# Reading a minibinder's interface with a DUF3558 protein

The target, a DUF3558 domain-containing protein from Nocardia cyriacigeorgica: MRRLLKHLIVGAMVPALAACSGASIGNSDLTPEPSVATSTTSSIARIDRTVRDLCKPLLEFFENELRLVNVKFGPEDNLNAPYGTFGSCSIVGRESQNGFAQVYEGGGQEASFLESVGFKRMGGYSADVWLLDKRPRRIEVSVRVGDWIGSLRIHAELAYTATGKLDITDKIVDDSVEFMIRITREIQQ

The starting binder, 63 residues long: MKRRVEVELPGGIKIKIEYDVADDDDDDDDDDVIIFRFKLDDGSIVVIAINPKNDSAAVEIYK

Here is the predicted structure of the unmutated complex.
């Protein structure tokens, strides 16, 4: 007998009305119990993180480095949720999603899959990097930092600066990779 | 234009993805993909590559 209790509700980030539907039953095990306080080992203090710890730096990157105007957090992002081992964040602009990032602890290695679908390995960084370069319309960056994966997709087609449409330059590609390495490293701490 | 894709995983789990694409002219390298990642309740990571030209999907699952 098969239970279809578990359904990952993931907004494919569309303007406003992305609905990921399916059986949303059975994931009501949202017990509110923080029950245990402190580890008794000589533990390294952990940083309590929320999804905001990904989303806020991402929005700042889009505003300050990409110079995009009229961008905001996606409506389906739950910024106050505990981060856990998987998080994602969308940045929406005036007309469409401008960005989407995911940072998560991976148990497997997706490099060969990414390469099989067109990503290319990039050298010269302090982490493993794969790029799907579909400029001028889009790029996607995937980085591996330790056991964690960070990915960022930037959609330029309907992304606007104060002076016109976003132009994804080589500098922007480099800055995006470095941002993703940094945030992926920070989130796992 | 909005596209909708449904991917069924082993065990009957269904993932519905809705995403925007530009119009279908000339950005359409035949091998273009958009990647979506999901974490299942058992901790598995699902990586889905969708070809926006024809909505075909390739899926890998990592435990």
């Amino acid at each position: 007998m098969r239970r279809l209790l578990k359904h990952l509700i993931v907004g494919a980030m569309v303007p406003a009305l992305a609905a990921c539907s399916g059986a949303s039953i059975g994931n009501s095990d949202l017990t509110p119990e923080p029950s245990v306080a402190t580890s008794t080992t000589s533990s390294i203090a952990r940083i309590d993180r929320t999804v905001r710890d990904l989303c806020k730096p991402l929005l700042e990157f889009f505003e300050n480095e990409l110079r995009l105007v009229n961008v905001k957090f996606g409506p389906e992002d739950n910024l106050n949720a505990p981060y856990g081992t998987f998080g994602s964040c969308s940045i929406v602009g005036r007309e469409s999603q401008n960005g989407f990032a995911q940072v998560y602890e991976g148990g497997g290695q997706e490099a060969s899959f990414l390469e099989s679908v067109g990503f290319k390995r990039m050298g010269g960084y302090s982490a493993d990097v794969w790029l799907l370069d579909k400029r001028p319309r889009r790029i996607e960056v995937s980085v591996r930092v330790g056991d964690w994966i960070g990915s960022l997709r930037i959609h330029a087609e309907l992304a606007y600066t104060a002076t016109g449409k976003l132009d994804i330059t080589d500098k922007i590609v480099d800055d995006s990779v470095e941002f993703m390495i940094r945030i992926t490293r920070e989130i796992q701490q | 234009m909005k596209r909708r894709v449904e991917v069924e995983l082993p065990g009957g789990i269904k993932i519905k993805i809705e995403y925007d694409v530009a119009d279908d002219d000339d950005d359409d390298d035949d091998d273009d993909v958009i990647i979506f990642r999901f974490k299942l309740d058992d901790g598995s990571i699902v990586v889905i590559a969708i070809n926006p030209k024809n909505d075909s999907a390739a899926v890998e699952i990592y435990k």

The site combines strand residues of the target (Phe86, Gln102, Tyr104, Arg138, Glu140, Arg153) with helical ones (Glu110, Phe113, Val117). The binder lays its third strand, including Ile35 and Arg37, across the first group, while its fourth and fifth strands face Phe113. An acidic binder loop pairs with the target's Lys134 and Arg138.

None of these binders has been made or assayed, so every structure and binding effect is a computed prediction. The starting binder is the first lead.

## Ile35→Val

Q: Does Ile35→Val reduce the binder's affinity for the target?

A: No, predicted affinity rises. In the third strand, valine keeps isoleucine's contacts with the target's Phe119 and Glu140 and its backbone hydrogen bond to Arg153. The pose adjusts, and binder Asp29 settles against target Lys134. Perhaps the smaller nonpolar side chain seats more easily. This variant becomes the current lead.

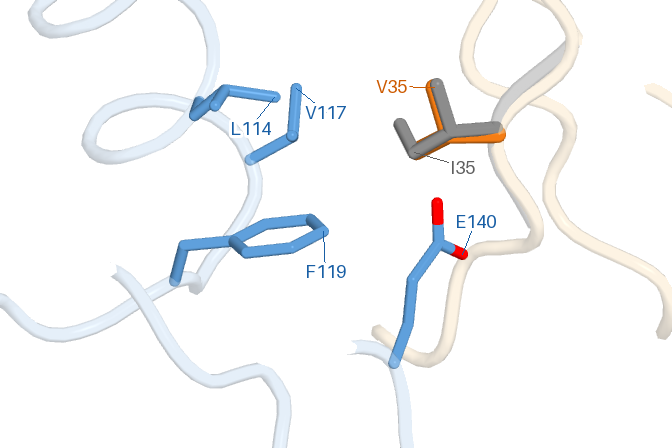
Ile35→Val near Leu114, Val117, Phe119 and Glu140, with the old side chain gray, the new one orange and target residues blue. The close-ups each come from a single predicted structure, whose polar contacts are dashed; only those that persist from model to model count as bonds in the text.

## Phe36→His + Leu40→Met

Q: Does Phe36→His + Leu40→Met leave the target bound more firmly than the current lead does?

A: No, less firmly in the model. Both positions lie in the third strand. Phe36 only grazes the target's Gln102 and Arg153, whereas histidine rests against Phe100; neither residue at 40 makes a lasting contact. The contacts don't explain the decline, and both changes are dropped.

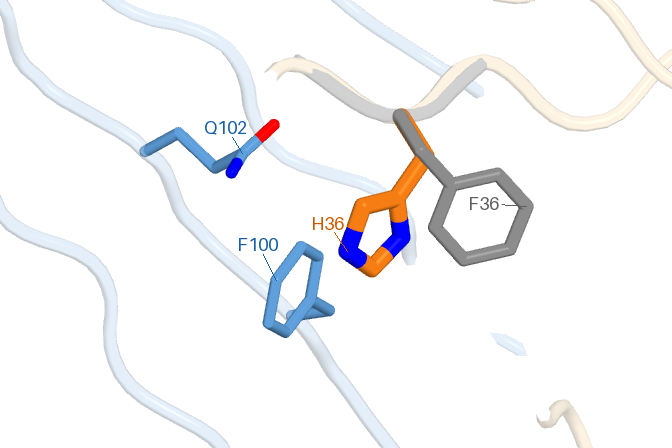
Phe36→His near target Phe100 and Gln102, with the old binder overlaid on the new pose.

## Glu18→Ser + Phe38→Asn

Q: How does Glu18→Ser + Phe38→Asn rate as a modification?

A: Most likely harmful to predicted binding. In the second strand, serine loses Glu18's contact with target Ile9. In the third, Phe38 brushes target Met13 and Phe86, and asparagine brushes only Phe86. Either the lost contact or the lost hydrophobic bulk could be responsible. The lead stands.

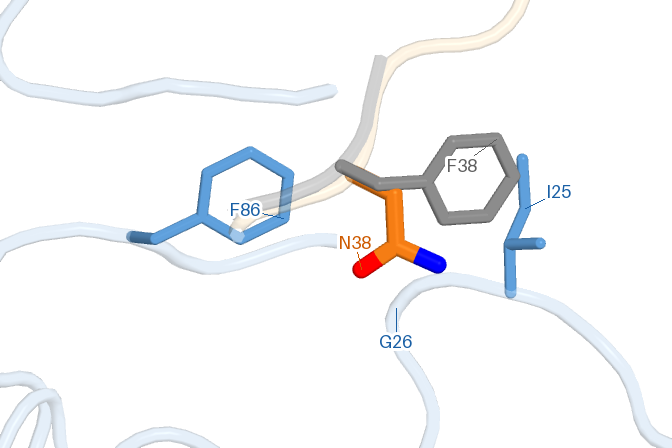
Phe38→Asn near target Ile25, Gly26 and Phe86, with the old binder overlaid on the new pose.

## Asp25→Phe + Ile34→Met + Tyr62→Phe

Q: Should we expect Asp25→Phe + Ile34→Met + Tyr62→Phe to boost binding?

A: Yes, a boost is predicted. Loop position 25, previously unengaged, now lies against target Arg137. In the third strand, flexible Met34 reaches Arg138 and His155 as well as isoleucine's partner, Arg153. In the fifth, Phe62 adds Gly107 and Gly108 to tyrosine's contacts with Gln109 and Glu110.

Binder Asp20 also engages target Ser96 and the Gln97 backbone, and Val35 gains a backbone hydrogen bond to Glu140, though Asp29 no longer nestles against Lys134. Broader coverage plausibly helps, but no single change can take the credit. All three enter the lead.

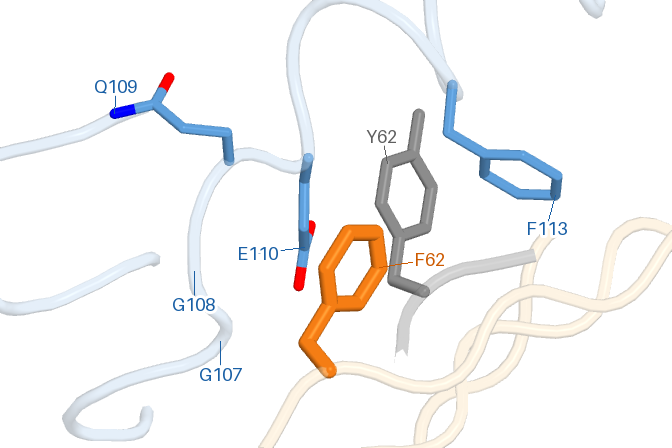
Tyr62→Phe beside target Gly107, Gly108, Gln109, Glu110 and Phe113.

## Glu18→Asn + Val35→Glu

Q: Does Glu18→Asn + Val35→Glu reduce affinity?

A: Yes, computed affinity falls. Position 18, unengaged in the current lead, now just skims target Cys20. Glu35 keeps valine's contacts but puts an acid beside the target's oily Phe119 and acidic Glu140, a plausible mismatch. Binder Met34 also loses His155, and Arg37 loses a hydrogen bond to target Ser142. Neither change is kept.

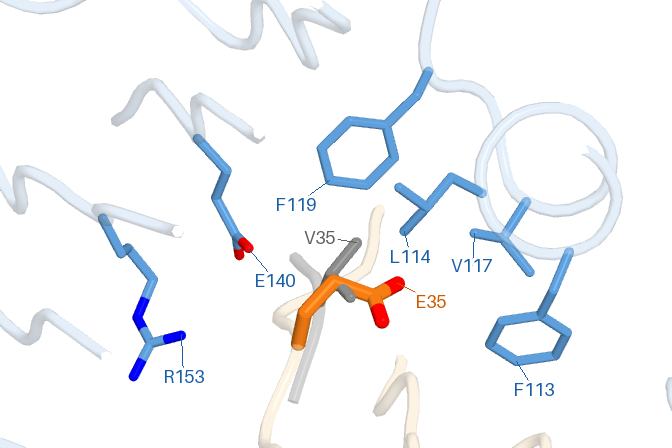
Val35→Glu among target Phe113, Leu114, Val117, Phe119, Glu140 and Arg153.

## Lys53→Arg

Q: Is the target held more firmly with Lys53→Arg?

A: No, the predicted hold is weaker. This loop lysine only brushes target Arg3, while arginine ends up close to target Arg137. Repulsion between the positive charges may disturb the fit: binder Phe25 leaves Arg137, and Met34 leaves His155. Lysine stays.

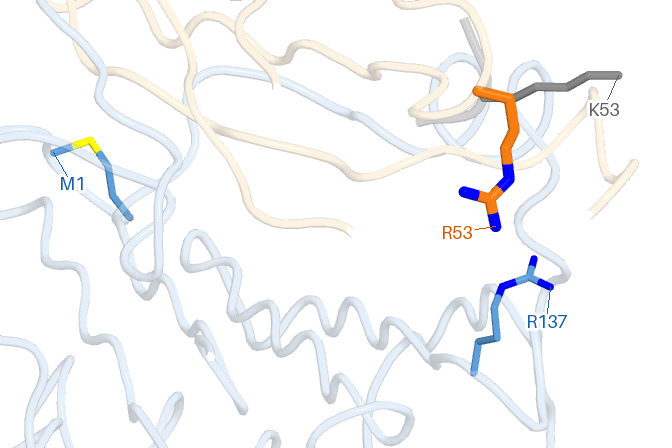
Lys53→Arg with target Met1 and Arg137.

## Ala58→Lys + Val59→Tyr

Q: How should we rate Ala58→Lys + Val59→Tyr?

A: Beneficial, the prediction suggests. In the fifth strand, position 58 rests on target Phe113 before and after, and position 59 still only grazes it. Lysine's long hydrocarbon stem might cover the ring better than alanine does, but the contacts don't account for the gain. Indeed, binder Phe25 loses Arg137, and Val35's side-chain contact and Arg37's salt bridge with target Glu140 both disappear. The pair joins the lead.

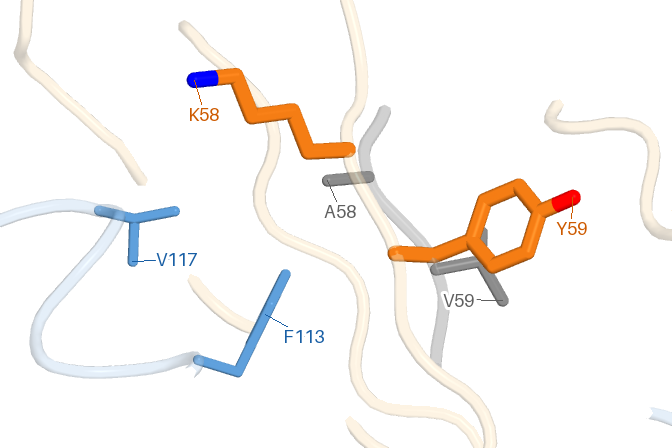
Ala58→Lys + Val59→Tyr beside target Phe113 and Val117.

## Asp32→Tyr

Q: Is Asp32→Tyr likely to boost binding?

A: No, expect a decline in modelled binding. This loop aspartate lies against target Lys134 and forms a salt bridge with Arg138. Tyrosine only leans on Arg138, suggesting that this basic patch prefers a negative charge. Binder Met34 loses Arg138 too, and Asp20 trades Ser96 and Gln97 for target His7. Aspartate stays.

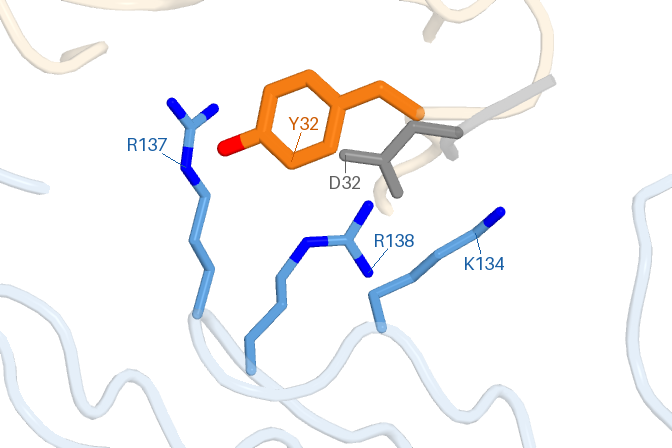
Asp32→Tyr facing target Lys134, Arg137 and Arg138.

## Arg4→His + Asp26→His

Q: Does Arg4→His + Asp26→His reduce affinity?

A: No, predicted affinity seems steady. Position 4 in the first strand and position 26 in a loop make no lasting target contact with either side chain, which probably explains the indifference. The lead is unchanged.

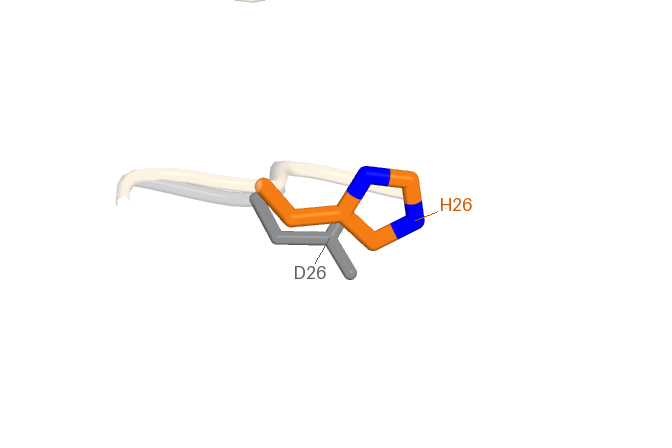
Asp26→His, with no target residue near enough to draw.

## Asp32→Asn + Phe38→Ile + Lys39→Arg

Q: Does Asp32→Asn + Phe38→Ile + Lys39→Arg give a firmer grip than the current lead has?

A: No, the computed grip is looser. Asn32 still meets target Lys134 but loses the Arg138 salt bridge. Ile38 skims target Leu8 in addition to Phe86. In the same strand, Arg39 keeps lysine's contacts with Thr85 and Phe86 and adds hydrogen bonds to the backbone of Thr85 and Glu105, while binder Arg37 loses side-chain contact with Gln102.

The missing charge at 32 is a reasonable suspect, given the tyrosine result, although this variant cannot isolate it. All three are set aside.

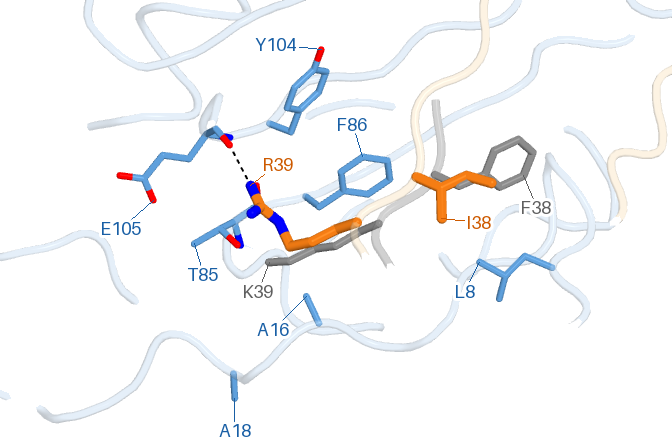
Phe38→Ile + Lys39→Arg near target Leu8, Thr85, Phe86, Tyr104 and Glu105.

## Val33→Tyr

Q: What is the verdict on Val33→Tyr?

A: Probably harmful to predicted binding. Just before the third strand, tyrosine preserves valine's contact with target Val117 and its backbone hydrogen bond to Arg138. However, the pose moves and neighboring Met34 loses target His155, so the large ring may be awkward to accommodate. Valine remains.

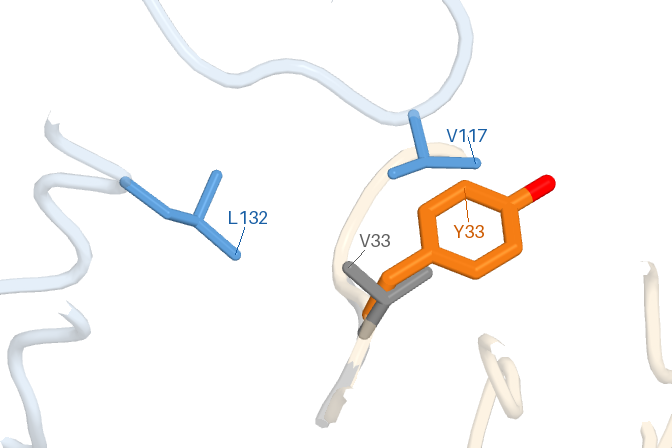
Val33→Tyr beside target Val117 and Leu132.

## Glu8→Asn

Q: Should we expect a boost from Glu8→Asn?

A: No, predicted binding is about the same. Neither side chain at this first-strand position engages the target. Binder Phe25 regains target Arg137 without evident benefit, and the lead stands.

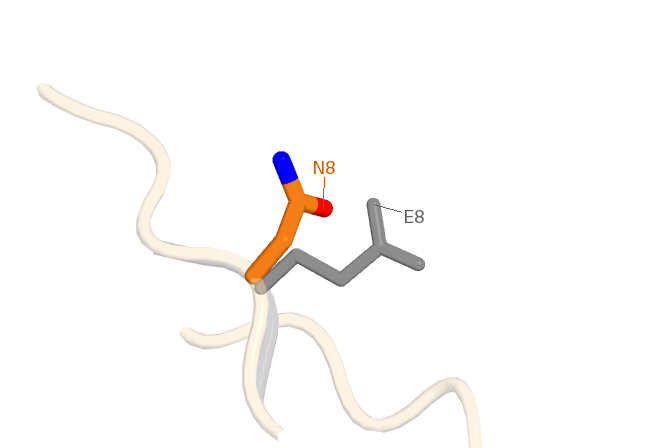
Glu8→Asn, with no target residue close enough to show.

## Val21→Leu + Val33→Tyr

Q: Does Val21→Leu + Val33→Tyr lower affinity?

A: Yes, modelled affinity drops. Second-strand position 21 swaps a glancing contact with target Leu158 for one with Leu5. Tyr33 again keeps valine's contacts, and Met34 again loses His155. Binder Asp20 releases Ser96 and Gln97, while Val35 and Arg37 recover their side-chain contacts with Glu140. Tyrosine alone was already unfavorable, and leucine fails to rescue it. Neither is adopted.

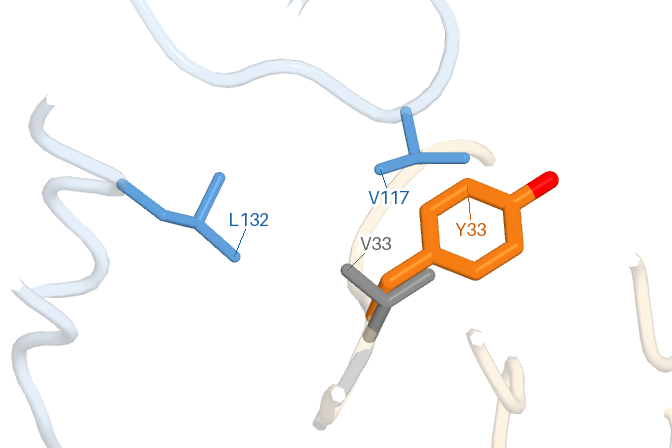
Val33→Tyr in this variant, with target Val117 and Leu132.

## Ile17→Val

Q: Does Ile17→Val leave the target more firmly bound?

A: No, about as firmly in the model. This second-strand position has no lasting target contact before or after. Binder Phe25 once more meets target Arg137, hinting that this contact comes and goes at little cost. Isoleucine stays.

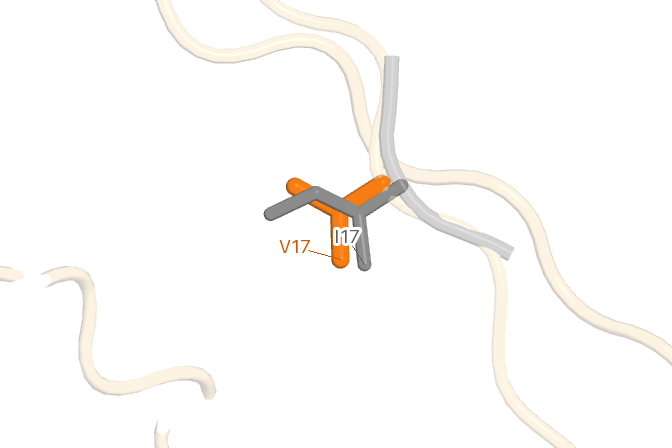
Ile17→Val, with no target residue within drawing range.

## Phe38→Leu + Leu40→Lys + Glu60→Pro

Q: How does Phe38→Leu + Leu40→Lys + Glu60→Pro rate?

A: Very harmful to predicted binding. Leu38 brushes target Val10 as well as Phe86, and position 40 remains unengaged. Pro60 touches target Phe113 as glutamate does, but proline lacks a backbone NH and may distort the fifth strand. Consistent with that, nearby Phe62 loses target Gly107 and Glu110, although Val35 gains Leu114. The changes at 38 and 40 could also upset the fold. None is kept.

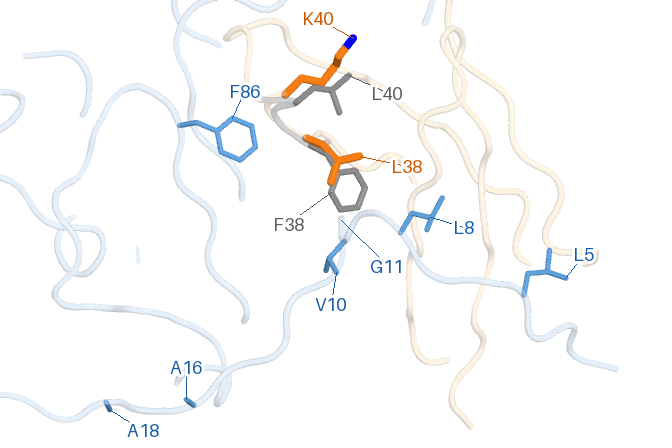
Phe38→Leu + Leu40→Lys near target Leu5, Leu8, Val10 and Phe86.

## Arg37→Leu + Asp41→Asn

Q: Should Arg37→Leu + Asp41→Asn improve binding?

A: No, a decline is predicted. Leu37 keeps arginine's contacts with target Phe86, Gln102 and Tyr104, including the backbone hydrogen bond to Gln102. It cannot supply the hydrogen bonds to Tyr104 and Ser142 or the salt bridge to Glu110. Loop position 41 gives up only a faint contact with target Val10, so the lost polar network is the likelier cause. Elsewhere, binder Phe25 and Val35 gain Arg137 and Leu114 respectively, and Phe62 loses Gly107. The lead stands.

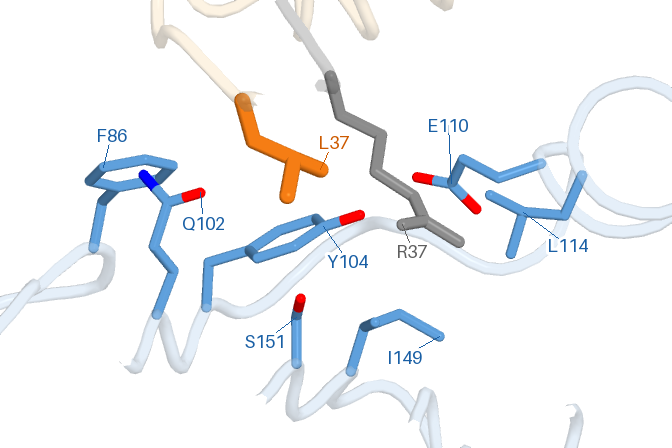
Arg37→Leu among target Phe86, Gln102, Tyr104, Glu110, Leu114 and Ser151.

## The resulting binder

The best design overall carries Asp25→Phe + Ile34→Met + Ile35→Val + Ala58→Lys + Val59→Tyr + Tyr62→Phe. Its predicted binding is far better than the starting binder's, and its interface is modelled with confidence.

Its sequence: MKRRVEVELPGGIKIKIEYDVADDFDDDDDDDVMVFRFKLDDGSIVVIAINPKNDSAKYEIFK

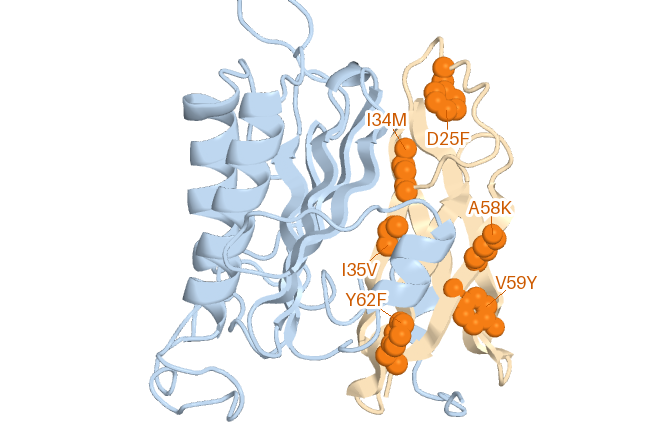
The final complex, target pale blue and binder pale orange, with side chains that differ from the start as orange spheres.

## What this target wants

The predictions favor a binder anchored by backbone hydrogen bonds from positions 33, 35 and 37 to the target's Arg138, Glu140, Arg153 and Gln102. Compact, nonpolar valines suit 33 and 35. At 37, arginine offers both a stem for the target's aromatic rings and a charged tip for Glu110, while Lys39 and Ile45 also cover Phe86.

The target's basic patch of Lys134, Arg137 and Arg138 is met by binder aspartates at 27, 29 and 32, with the evidence strongest at 32. Binder Val47, Ala49, Lys58 and Glu60 surround target Phe113. Flexible Met34 and aromatic Phe62 extend the contact surface, though their benefit is seen only in combination. Positions 4, 8, 17 and 26 tolerate the changes tried.

The predictions argue against removing the charge at 32, tyrosine at 33 and arginine at 53. On less direct evidence from combined changes, they also disfavor an acid at 35, leucine at 37, replacing Phe38 and proline at 60.